# Questions of fit: a minibinder and a bacterial cupin

The target is a bacterial cupin type-2 domain-containing protein.

Target sequence: MDYSTVKNDWQNRGFSCGIWTDSPGQVWADYVHDTDELIILLEGDIELSFQGKTFRPQVGEEVLIPAKESHTVRNVGNTTSRWYYGYKRG

Starting binder sequence: NLPGEEPEERERRIEDTTEAMVKTAFRLTRAIRVAKRAGDTRALRRATRGSRRLTRAATRFLRENPDDDAETRLSHHLGDIARALAQ

Predicted starting complex, target first:
């Protein structure tokens, strides 16, 4: 999953694109954003919770977190997790 | 740009700095919420000061390193801090 390819795709869809890395056990709980957010897992193992559901995205799977949805992301693996994230512009 | 910096090196530097600032903003947002729930005025003052420092650093960083993706992400998280302070 190449950064420039994803960045260009998300740019064409109106999203920013950044890289996020977390150490094992890191939790970012109960965050809310005013915009839609896209995430693609690249490496490692994360648990993502929102809308009353919890799931484990596969590597390369794009996930949309709708605006104003409270969400939690956990690194549930034993290695660094790495993923792309982006917010809708405007 | 830094002296002698290749475009790919610049992009990596901007991304690394943006990621660090965004994580700081995430931690500050949570610190503000926790401090308010606990009625901890000392912790709230510390988080508020940290938020002002981050805002100044991010503003300077974006002025010196124009980048639409970094600006979008940093502006978003600075907005999250402002909402946490206002609640």
């Amino acid at each position: 999953m190449d950064y420039s390819t994803v960045k260009n795709d998300w740019q064409n869809r109106g999203f920013s694109c950044g890289i996020w890395t977390d150490s094992p056990g890191q939790v970012w709980a109960d965050y809310v954003h005013d915009t839609d957010e896209l995430i693609i897992l690249l490496e490692g193992d994360i648990e993502l919770s929102f809308q009353g559901k919890t799931f484990r995205p596969q590597v390369g799977e794009e996930v949309l977190i709708p605006a104003k949805e409270s969400h939690t992301v956990r690194n549930v693996g034993n290695t660094t997790s790495r993923w792309y994230y982006g917010y809708k512009r405007g | 740009n830094l002296p002698g910096e290749e475009p790919e090196e610049r992009e990596r530097r901007i991304e690394d700095t943006t990621e660090a600032m965004v994580k700081t903003a995430f931690r500050l947002t949570r610190a503000i919420r926790v401090a308010k729930r606990a009625g901890d005025t000392r912790a709230l003052r510390r988080a508020t000061r940290g938020s002002r420092r981050l805002t100044r650093a991010a503003t300077r960083f974006l002025r010196e390193n124009p980048d639409d993706d970094a600006e979008t992400r940093l502006s978003h998280h600075l907005g999250d801090i402002a909402r946490a302070l206002a609640q």

Every structure and every effect on binding described here is computed, and none is measured.

## Trial 1: R73W

Compared with the starting design, is predicted binding increased, decreased or unchanged by R73W?

Result: Essentially unchanged. The binder's Arg73, on helix 3, lies against target Cys17, Gly18, Tyr85 and Tyr87 and hydrogen-bonds to Tyr85. Tryptophan covers much the same patch without that bond. Binder Thr72, His76 and Asp80 also lose hydrogen bonds, while binder Glu15 reaches target Tyr3. The starting design remains the reference, meaning the best design so far, on which each trial builds.

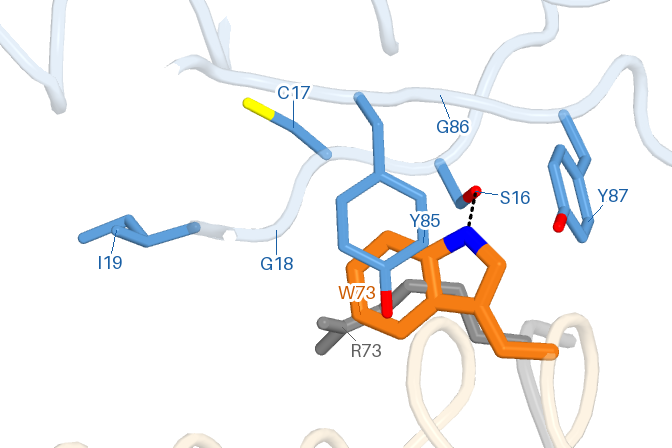
R73W beside target Cys17, Tyr85 and Tyr87, with the old side chain in gray, the new one in orange and target residues in blue. In every panel, a dashed line is a polar contact in that particular model; only those that persist from model to model count as bonds in the text.

## Trial 2: F26Y

Should I prioritize F26Y when choosing which binders to make?

Result: There is no particular reason to, as predicted binding is about the same. On helix 1, binder Phe26 nestles among target Trp20, Trp28, Tyr31 and His33, and its backbone hydrogen-bonds to Tyr31. Tyrosine keeps all this and adds a hydrogen bond to His33, which may only repay the cost of taking its hydroxyl out of water.

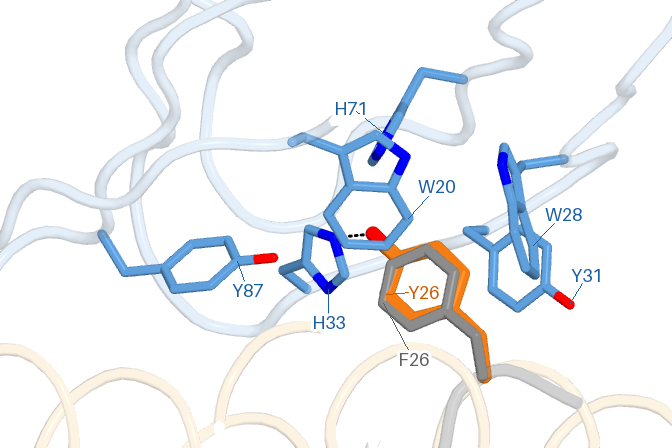
F26Y among target Trp20, Trp28, Tyr31 and His33.

## Trial 3: D69Y

Could you say whether D69Y is a favorable change for binding the target?

Result: No, it is predicted to be strongly unfavorable. Binder Asp69, on helix 3, forms salt bridges with target Lys7 and Arg89 and rests against Ser16. With tyrosine, the binder cannot be placed reliably on the target, so its new contacts are unknown. A bulky neutral ring is probably a poor substitute for a compact acid between these positive charges.

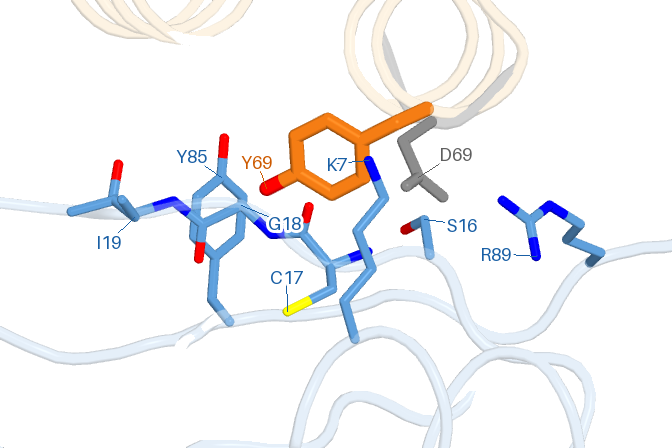
D69Y laid onto the reference pose, near target Lys7, Ser16 and Arg89.

## Trial 4: D68T and R83K

Would you expect D68T with R83K to destabilize the complex?

Result: No, stability likely stays about the same. Both changes are on helix 3. Binder Asp68 only grazes target Arg89, whereas threonine settles against it. Lysine at binder position 83 keeps arginine's salt bridge to target Asp34, suggesting that either positive side chain can serve there. Neither change is carried forward.

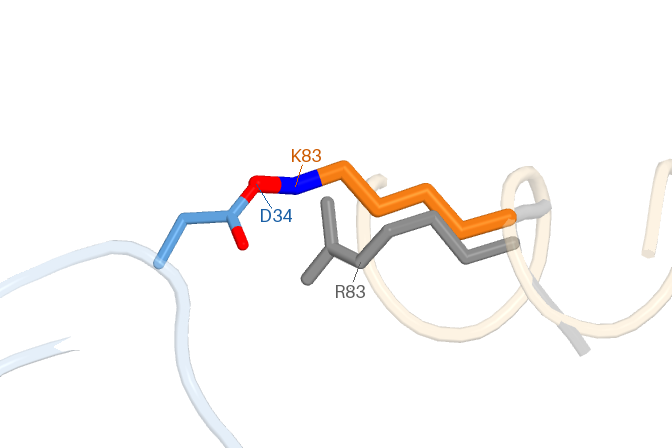
R83K beside target Asp34.

## Trial 5: T72I

Is predicted binding lost with T72I?

Result: No, it is preserved in the prediction. Binder Thr72, on helix 3, touches target Ser16 and hydrogen-bonds to Arg89. Isoleucine has no hydroxyl to make that bond, but it leans on both residues. The bond appears dispensable, or else the added nonpolar contact makes up for it.

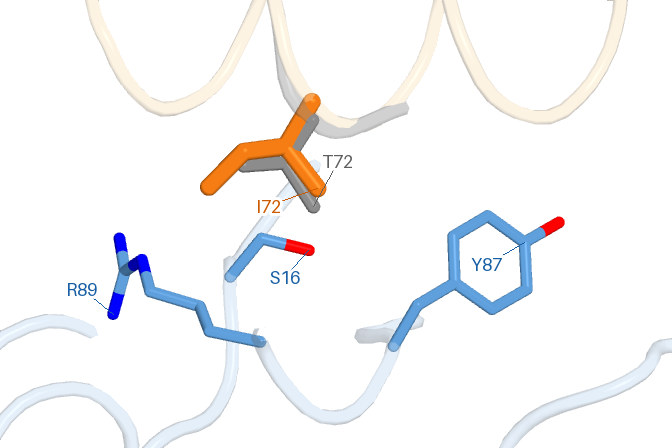
T72I near target Ser16, Tyr87 and Arg89.

## Trial 6: H76G

How would you characterize the binding outcome of H76G?

Result: Computed binding is about unchanged. Binder His76, on helix 3, hydrogen-bonds to target His33 and lies against both it and Tyr87. Glycine makes no lasting contact, and binder Arg83 also loses its packing against target Asp34. The contacts do not explain why these losses cost so little.

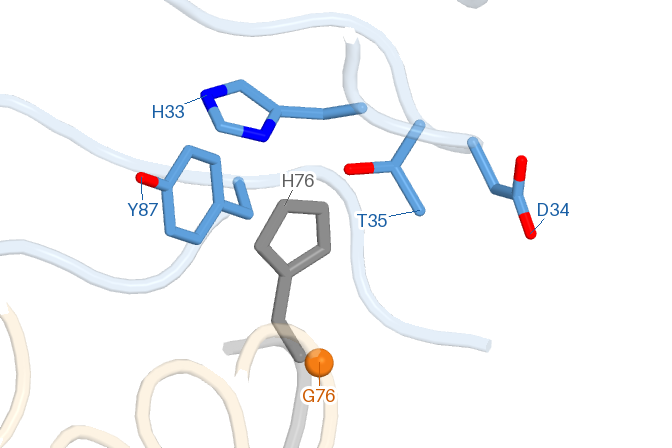
H76G near target His33, Asp34, Thr35 and Tyr87.

## Trial 7: R27I and D80V

Do R27I and D80V together increase binding, decrease it or leave it unchanged?

Result: They leave predicted binding roughly unchanged. At binder position 27, on helix 1, isoleucine rests on target Trp28 as arginine does. On helix 3, valine gives up Asp80's hydrogen bond to target His33 and only brushes Val32. Binder Arg73 and Arg83 lose packing against target Cys17 and Asp34, respectively. None of the lost contacts seems essential in this combination.

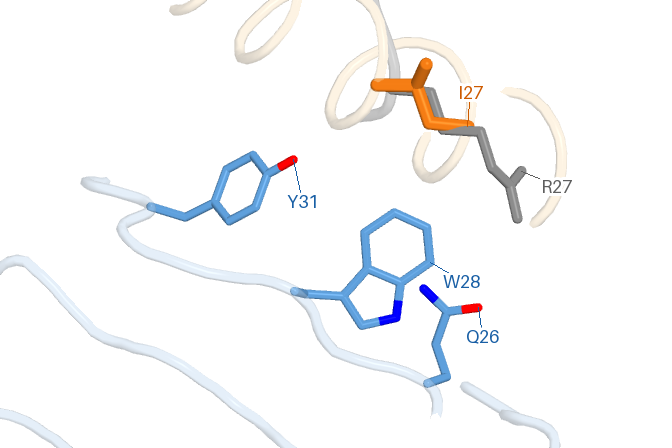
R27I near target Gln26, Trp28 and Tyr31.

## Trial 8: K23R

Does K23R deserve priority among the binders to make?

Result: No, deprioritize it, because predicted binding falls. Binder Lys23, on helix 1, lies across target Trp20 and Trp28 and hydrogen-bonds to the backbone of Thr21. Arginine keeps that bond and gains a salt bridge to target Asp22, but leaves Trp28. Binder Arg27 also loses Trp28, and binder Phe26 loses target His33, although binder Arg33 gains a bond to the backbone of target Ala29. Packing against the rings seems worth more than the new polar contacts.

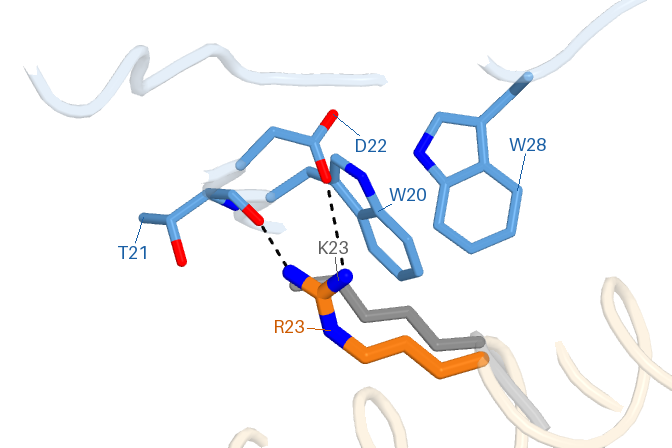
K23R beside target Trp20, Thr21, Asp22 and Trp28.

## Trial 9: R73A

May I ask whether R73A is favorable for binding?

Result: Yes, it is predicted to be favorable, and this variant becomes the reference. Alanine still touches target Tyr85 and Tyr87, while giving up arginine's hydrogen bond to Tyr85 and its contact with Cys17 and Gly18. Binder Asp69 now reaches target Cys17, and binder Glu15 reaches target Tyr3. Since bulky tryptophan does no better than arginine, a small side chain may let helix 3 seat more comfortably.

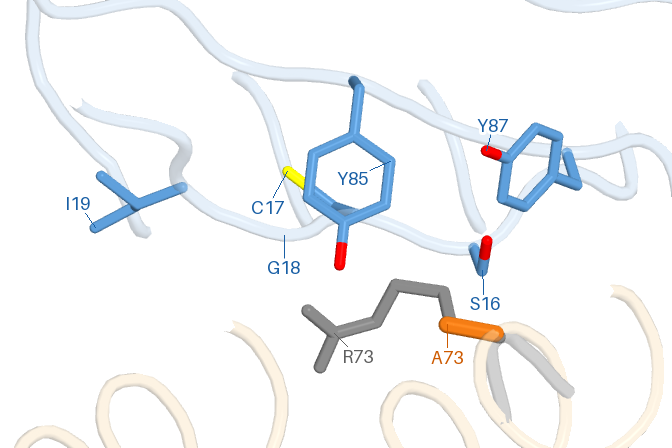
R73A near target Cys17, Gly18, Tyr85 and Tyr87.

## Trial 10: H76F

Would you expect H76F to destabilize the complex?

Result: No, stability likely matches that of the reference, which now carries R73A. Phenylalanine loses histidine's hydrogen bond to target His33, stays against His33 and Tyr87, and extends to Thr35. With both glycine and a nonpolar ring tolerated, binder position 76 appears undemanding.

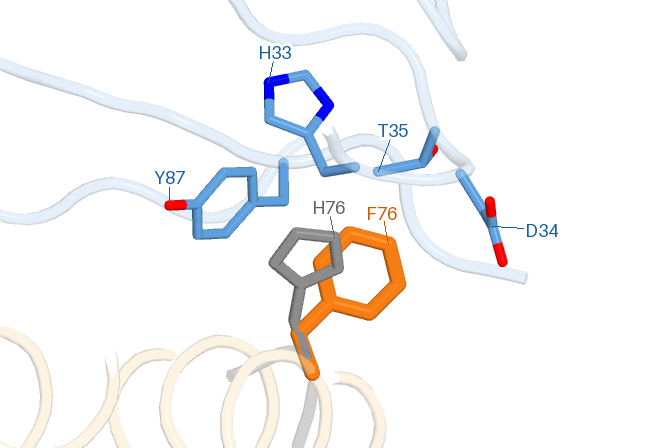
H76F beside target His33, Thr35 and Tyr87.

## Trial 11: F26W

Is binding lost with F26W?

Result: No, modelled binding is preserved. In the reference, binder Phe26 touches target Trp20, Trp28 and Tyr31. The larger tryptophan trades Trp20 for Ala29 and loses the backbone hydrogen bond to Tyr31. This part of the target seems able to accommodate different rings without rewarding extra size.

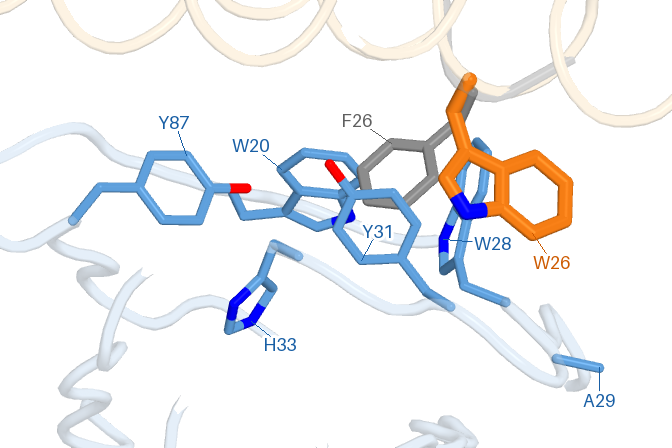
F26W among target Trp20, Trp28, Ala29 and Tyr31.

## Trial 12: K23A and R30G

How would you characterize binding with K23A and R30G together?

Result: Predicted binding is severely impaired. Alanine at binder position 23 still touches target Trp20, but loses Trp28, the bond to the Thr21 backbone and the Asp22 salt bridge that lysine makes in this reference. Binder position 30, also on helix 1, only skims the target before and after. Among other shifts, binder Thr72 loses its bond to target Arg89, and binder Ala73 leaves target Tyr87. Losing lysine is a plausible cause, but glycine can also weaken a helix, and the trial does not separate the two.

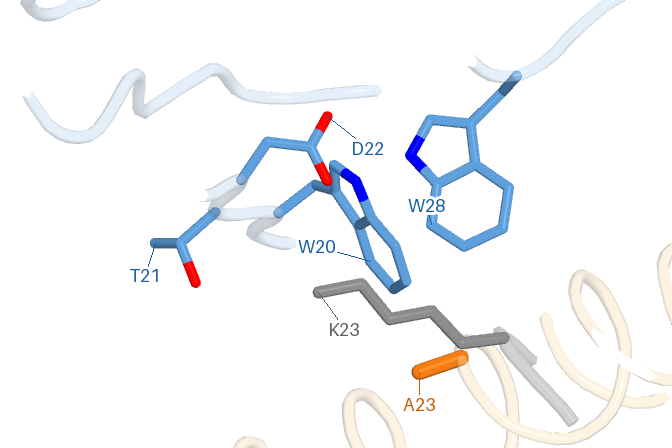
K23A beside target Trp20, Thr21, Asp22 and Trp28.

## Trial 13: R27E

Would you classify binding after R27E as increased, decreased or unchanged?

Result: About unchanged in the prediction. Glutamate lies against target Trp28 just as binder Arg27 does, despite the reversed charge. Isoleucine makes this contact too, so it probably depends on the carbon portion of the side chain more than on the group at its tip.

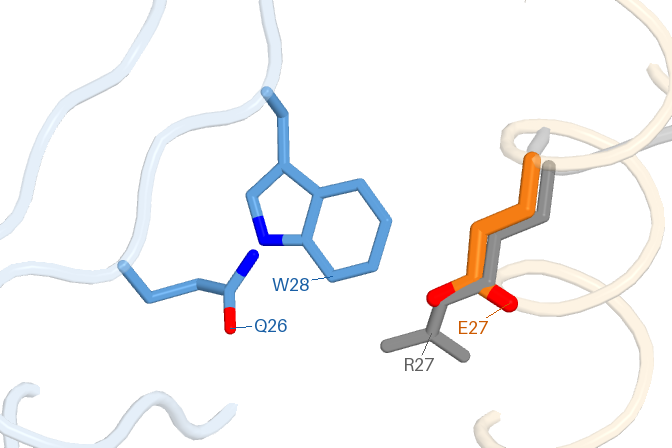
R27E beside target Gln26 and Trp28.

## Trial 14: R27H and T72Q

Should I prioritize a binder carrying R27H and T72Q?

Result: No, move it down the list, as predicted binding falls. Histidine at binder position 27 keeps the contact with target Trp28. Glutamine at binder position 72 stays against target Ser16 and Arg89, but hydrogen-bonds to the Lys88 backbone in place of Arg89. Binder Ala73 loses touch with target Tyr87. Helix 3 may sit less well, though neither change can be blamed alone.

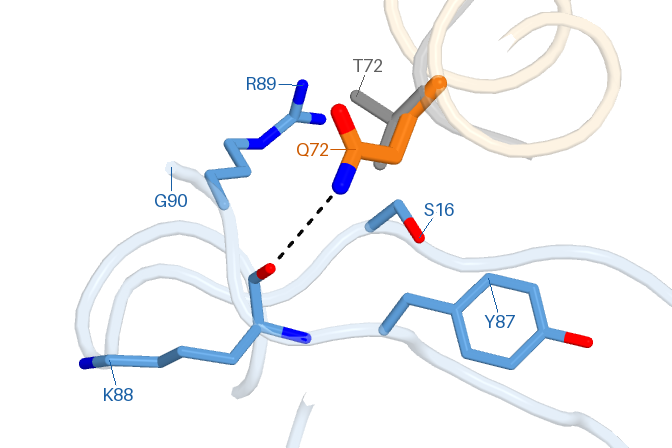
T72Q near target Ser16, Tyr87, Lys88 and Arg89.

## Trial 15: R30I

Could you tell me whether R30I is a favorable change?

Result: It is predicted to be neutral. Binder Arg30 makes only glancing contact with target Ala29 and Tyr31, and isoleucine likewise just grazes Ala29. Binder Asp80 picks up contact with target Tyr31, to no evident benefit. Position 30 seems too peripheral for this swap to matter.

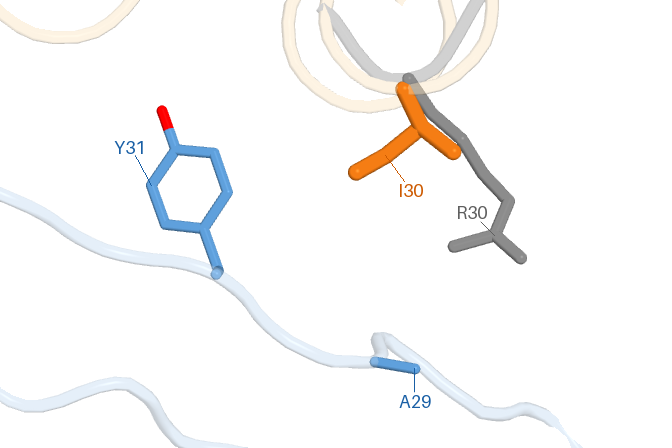
R30I near target Ala29 and Tyr31.

## Trial 16: F26M

Would you expect F26M to destabilize the complex?

Result: No, the complex is likely stabilized, and F26M joins R73A in the reference. Methionine keeps phenylalanine's contacts with target Trp20, Trp28 and Tyr31, including the backbone hydrogen bond. Binder Arg33 gains a bond to the backbone of target Asp30, while binder Glu15 loses packing against target Tyr3. Such similar contacts do not settle the cause, but a flexible, sulfur-containing chain may fit among the target's rings better than phenylalanine, tyrosine or tryptophan can.

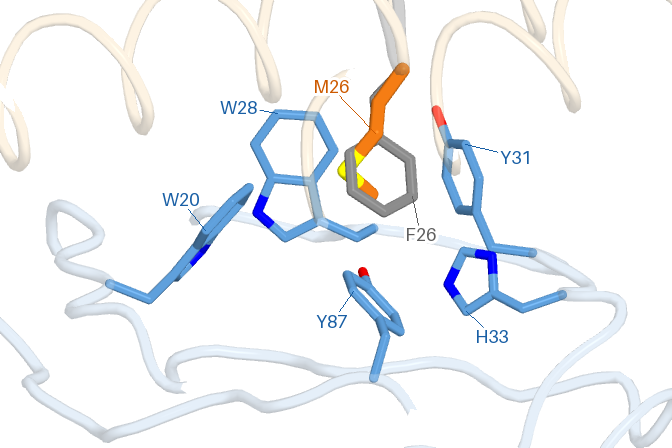
F26M among target Trp20, Trp28 and Tyr31.

## Trial 17: E11L and E15N

Is binding lost when E11L is combined with E15N?

Result: No, predicted binding rises, and both helix 1 changes enter the reference. Binder Glu11 forms a salt bridge with target Lys7, whereas leucine rests on target Tyr3. Binder Glu15 hydrogen-bonds to target Tyr3 and the Ile19 backbone; the shorter asparagine drops the former bond, keeps the latter and packs against Ile19. Closer packing on this nonpolar patch may outweigh the lost polar contacts, but neither change is tested alone.

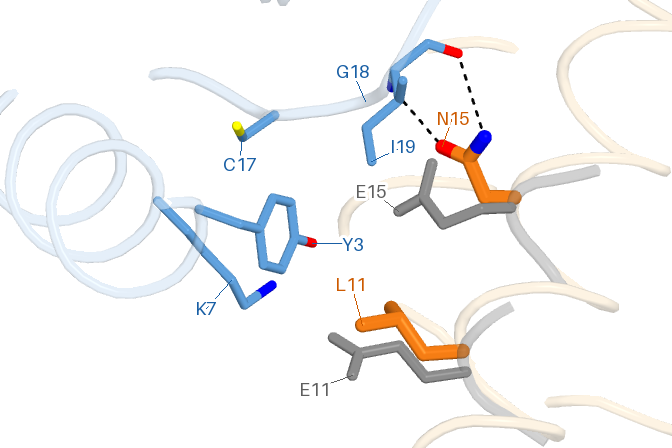
E11L and E15N near target Tyr3, Lys7 and Ile19.

## Trial 18: R33M and D80Y

How would you characterize the outcome of R33M with D80Y?

Result: Computed binding is about unchanged. Binder Arg33 hardly reaches target Asp30, and methionine finds no steady partner. At binder position 80, tyrosine exchanges aspartate's hydrogen bond to target His33 for one to the Val32 backbone, and also lies against Val32. Binder Arg30 gains a bond to the backbone of target Asp30. These exchanges appear to balance, and the reference stands.

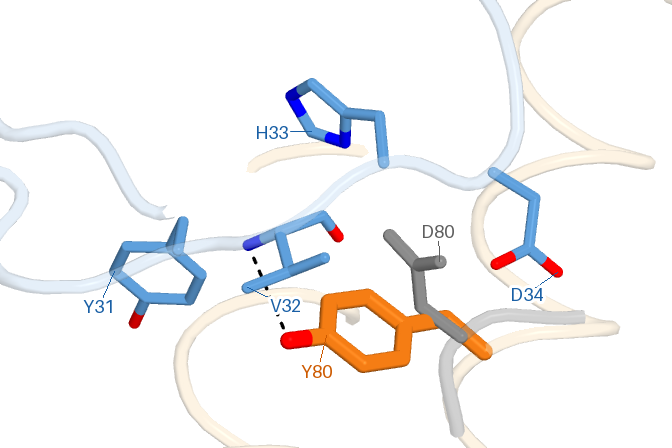
D80Y near target Tyr31, Val32, His33 and Asp34.

## Trial 19: T72M

Is binding increased, decreased or unchanged with T72M?

Result: Predicted binding is essentially unchanged. Methionine loses threonine's hydrogen bond to target Arg89, remains against Ser16 and Arg89, and stretches to Tyr87 and Lys88. As with isoleucine, a nonpolar side chain is accepted here, but touching more of the target brings no clear advantage.

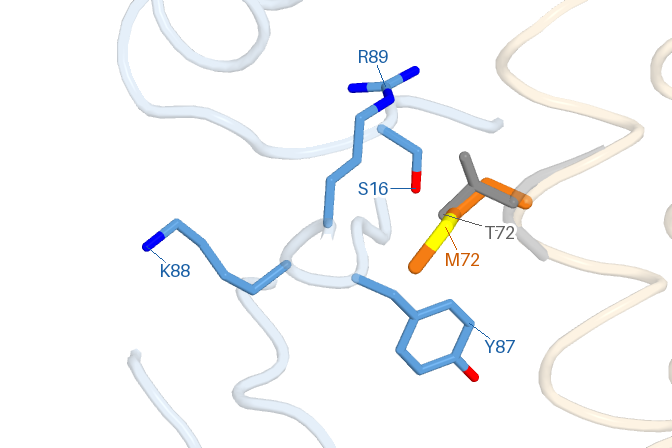
T72M beside target Ser16, Tyr87, Lys88 and Arg89.

## Which design ranks highest?

The reference from trial 17 is the best overall. It carries E11L, E15N, F26M and R73A, has a confidently modelled interface, and is predicted to bind far better than the starting design.

Final binder sequence: NLPGEEPEERLRRINDTTEAMVKTAMRLTRAIRVAKRAGDTRALRRATRGSRRLTRAATRFLRENPDDDAETALSHHLGDIARALAQ

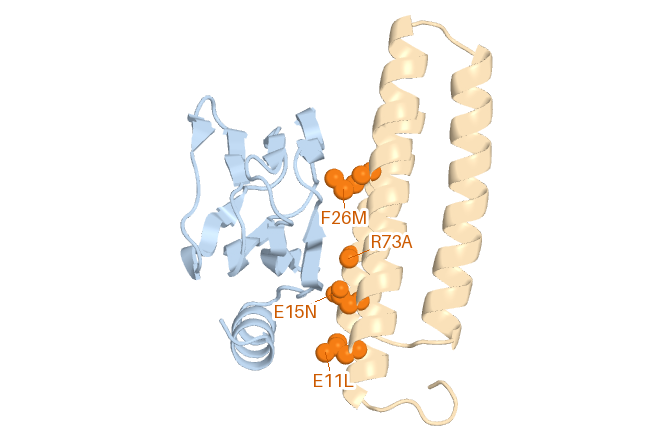
The whole final complex, with the target in pale blue, the binder in pale orange and the side chains that differ from the start as orange spheres.

## What does this target want from a binder?

Along binder helix 1, the predictions favor side chains that fit against the target's aromatic patch of Trp20, Trp28 and Tyr31. Flexible methionine at position 26 does better than the rings tried. Lysine suits position 23, where it spans both tryptophans and reaches target Thr21 and Asp22. Binder Glu19 and Val22 also touch Trp20, but are never varied. Binder Leu11 and Asn15 are favored as a pair, against target Tyr3 and Ile19.

Along helix 3, the predictions favor aspartate at position 69, between target Lys7 and Arg89, and a small alanine at position 73, against target Tyr87. Binder positions 27, 30, 33, 68, 72, 76, 80 and 83 each accept at least one substitution, alone or in a pair, without clear gain.

The changes to avoid on these predictions are D69Y and K23A with R30G above all, followed by K23R and by R27H with T72Q. An added hydrogen bond or a larger side chain is no reliable gain here, so preserve the fit of binder Lys23, Met26, Asp69 and Ala73 first.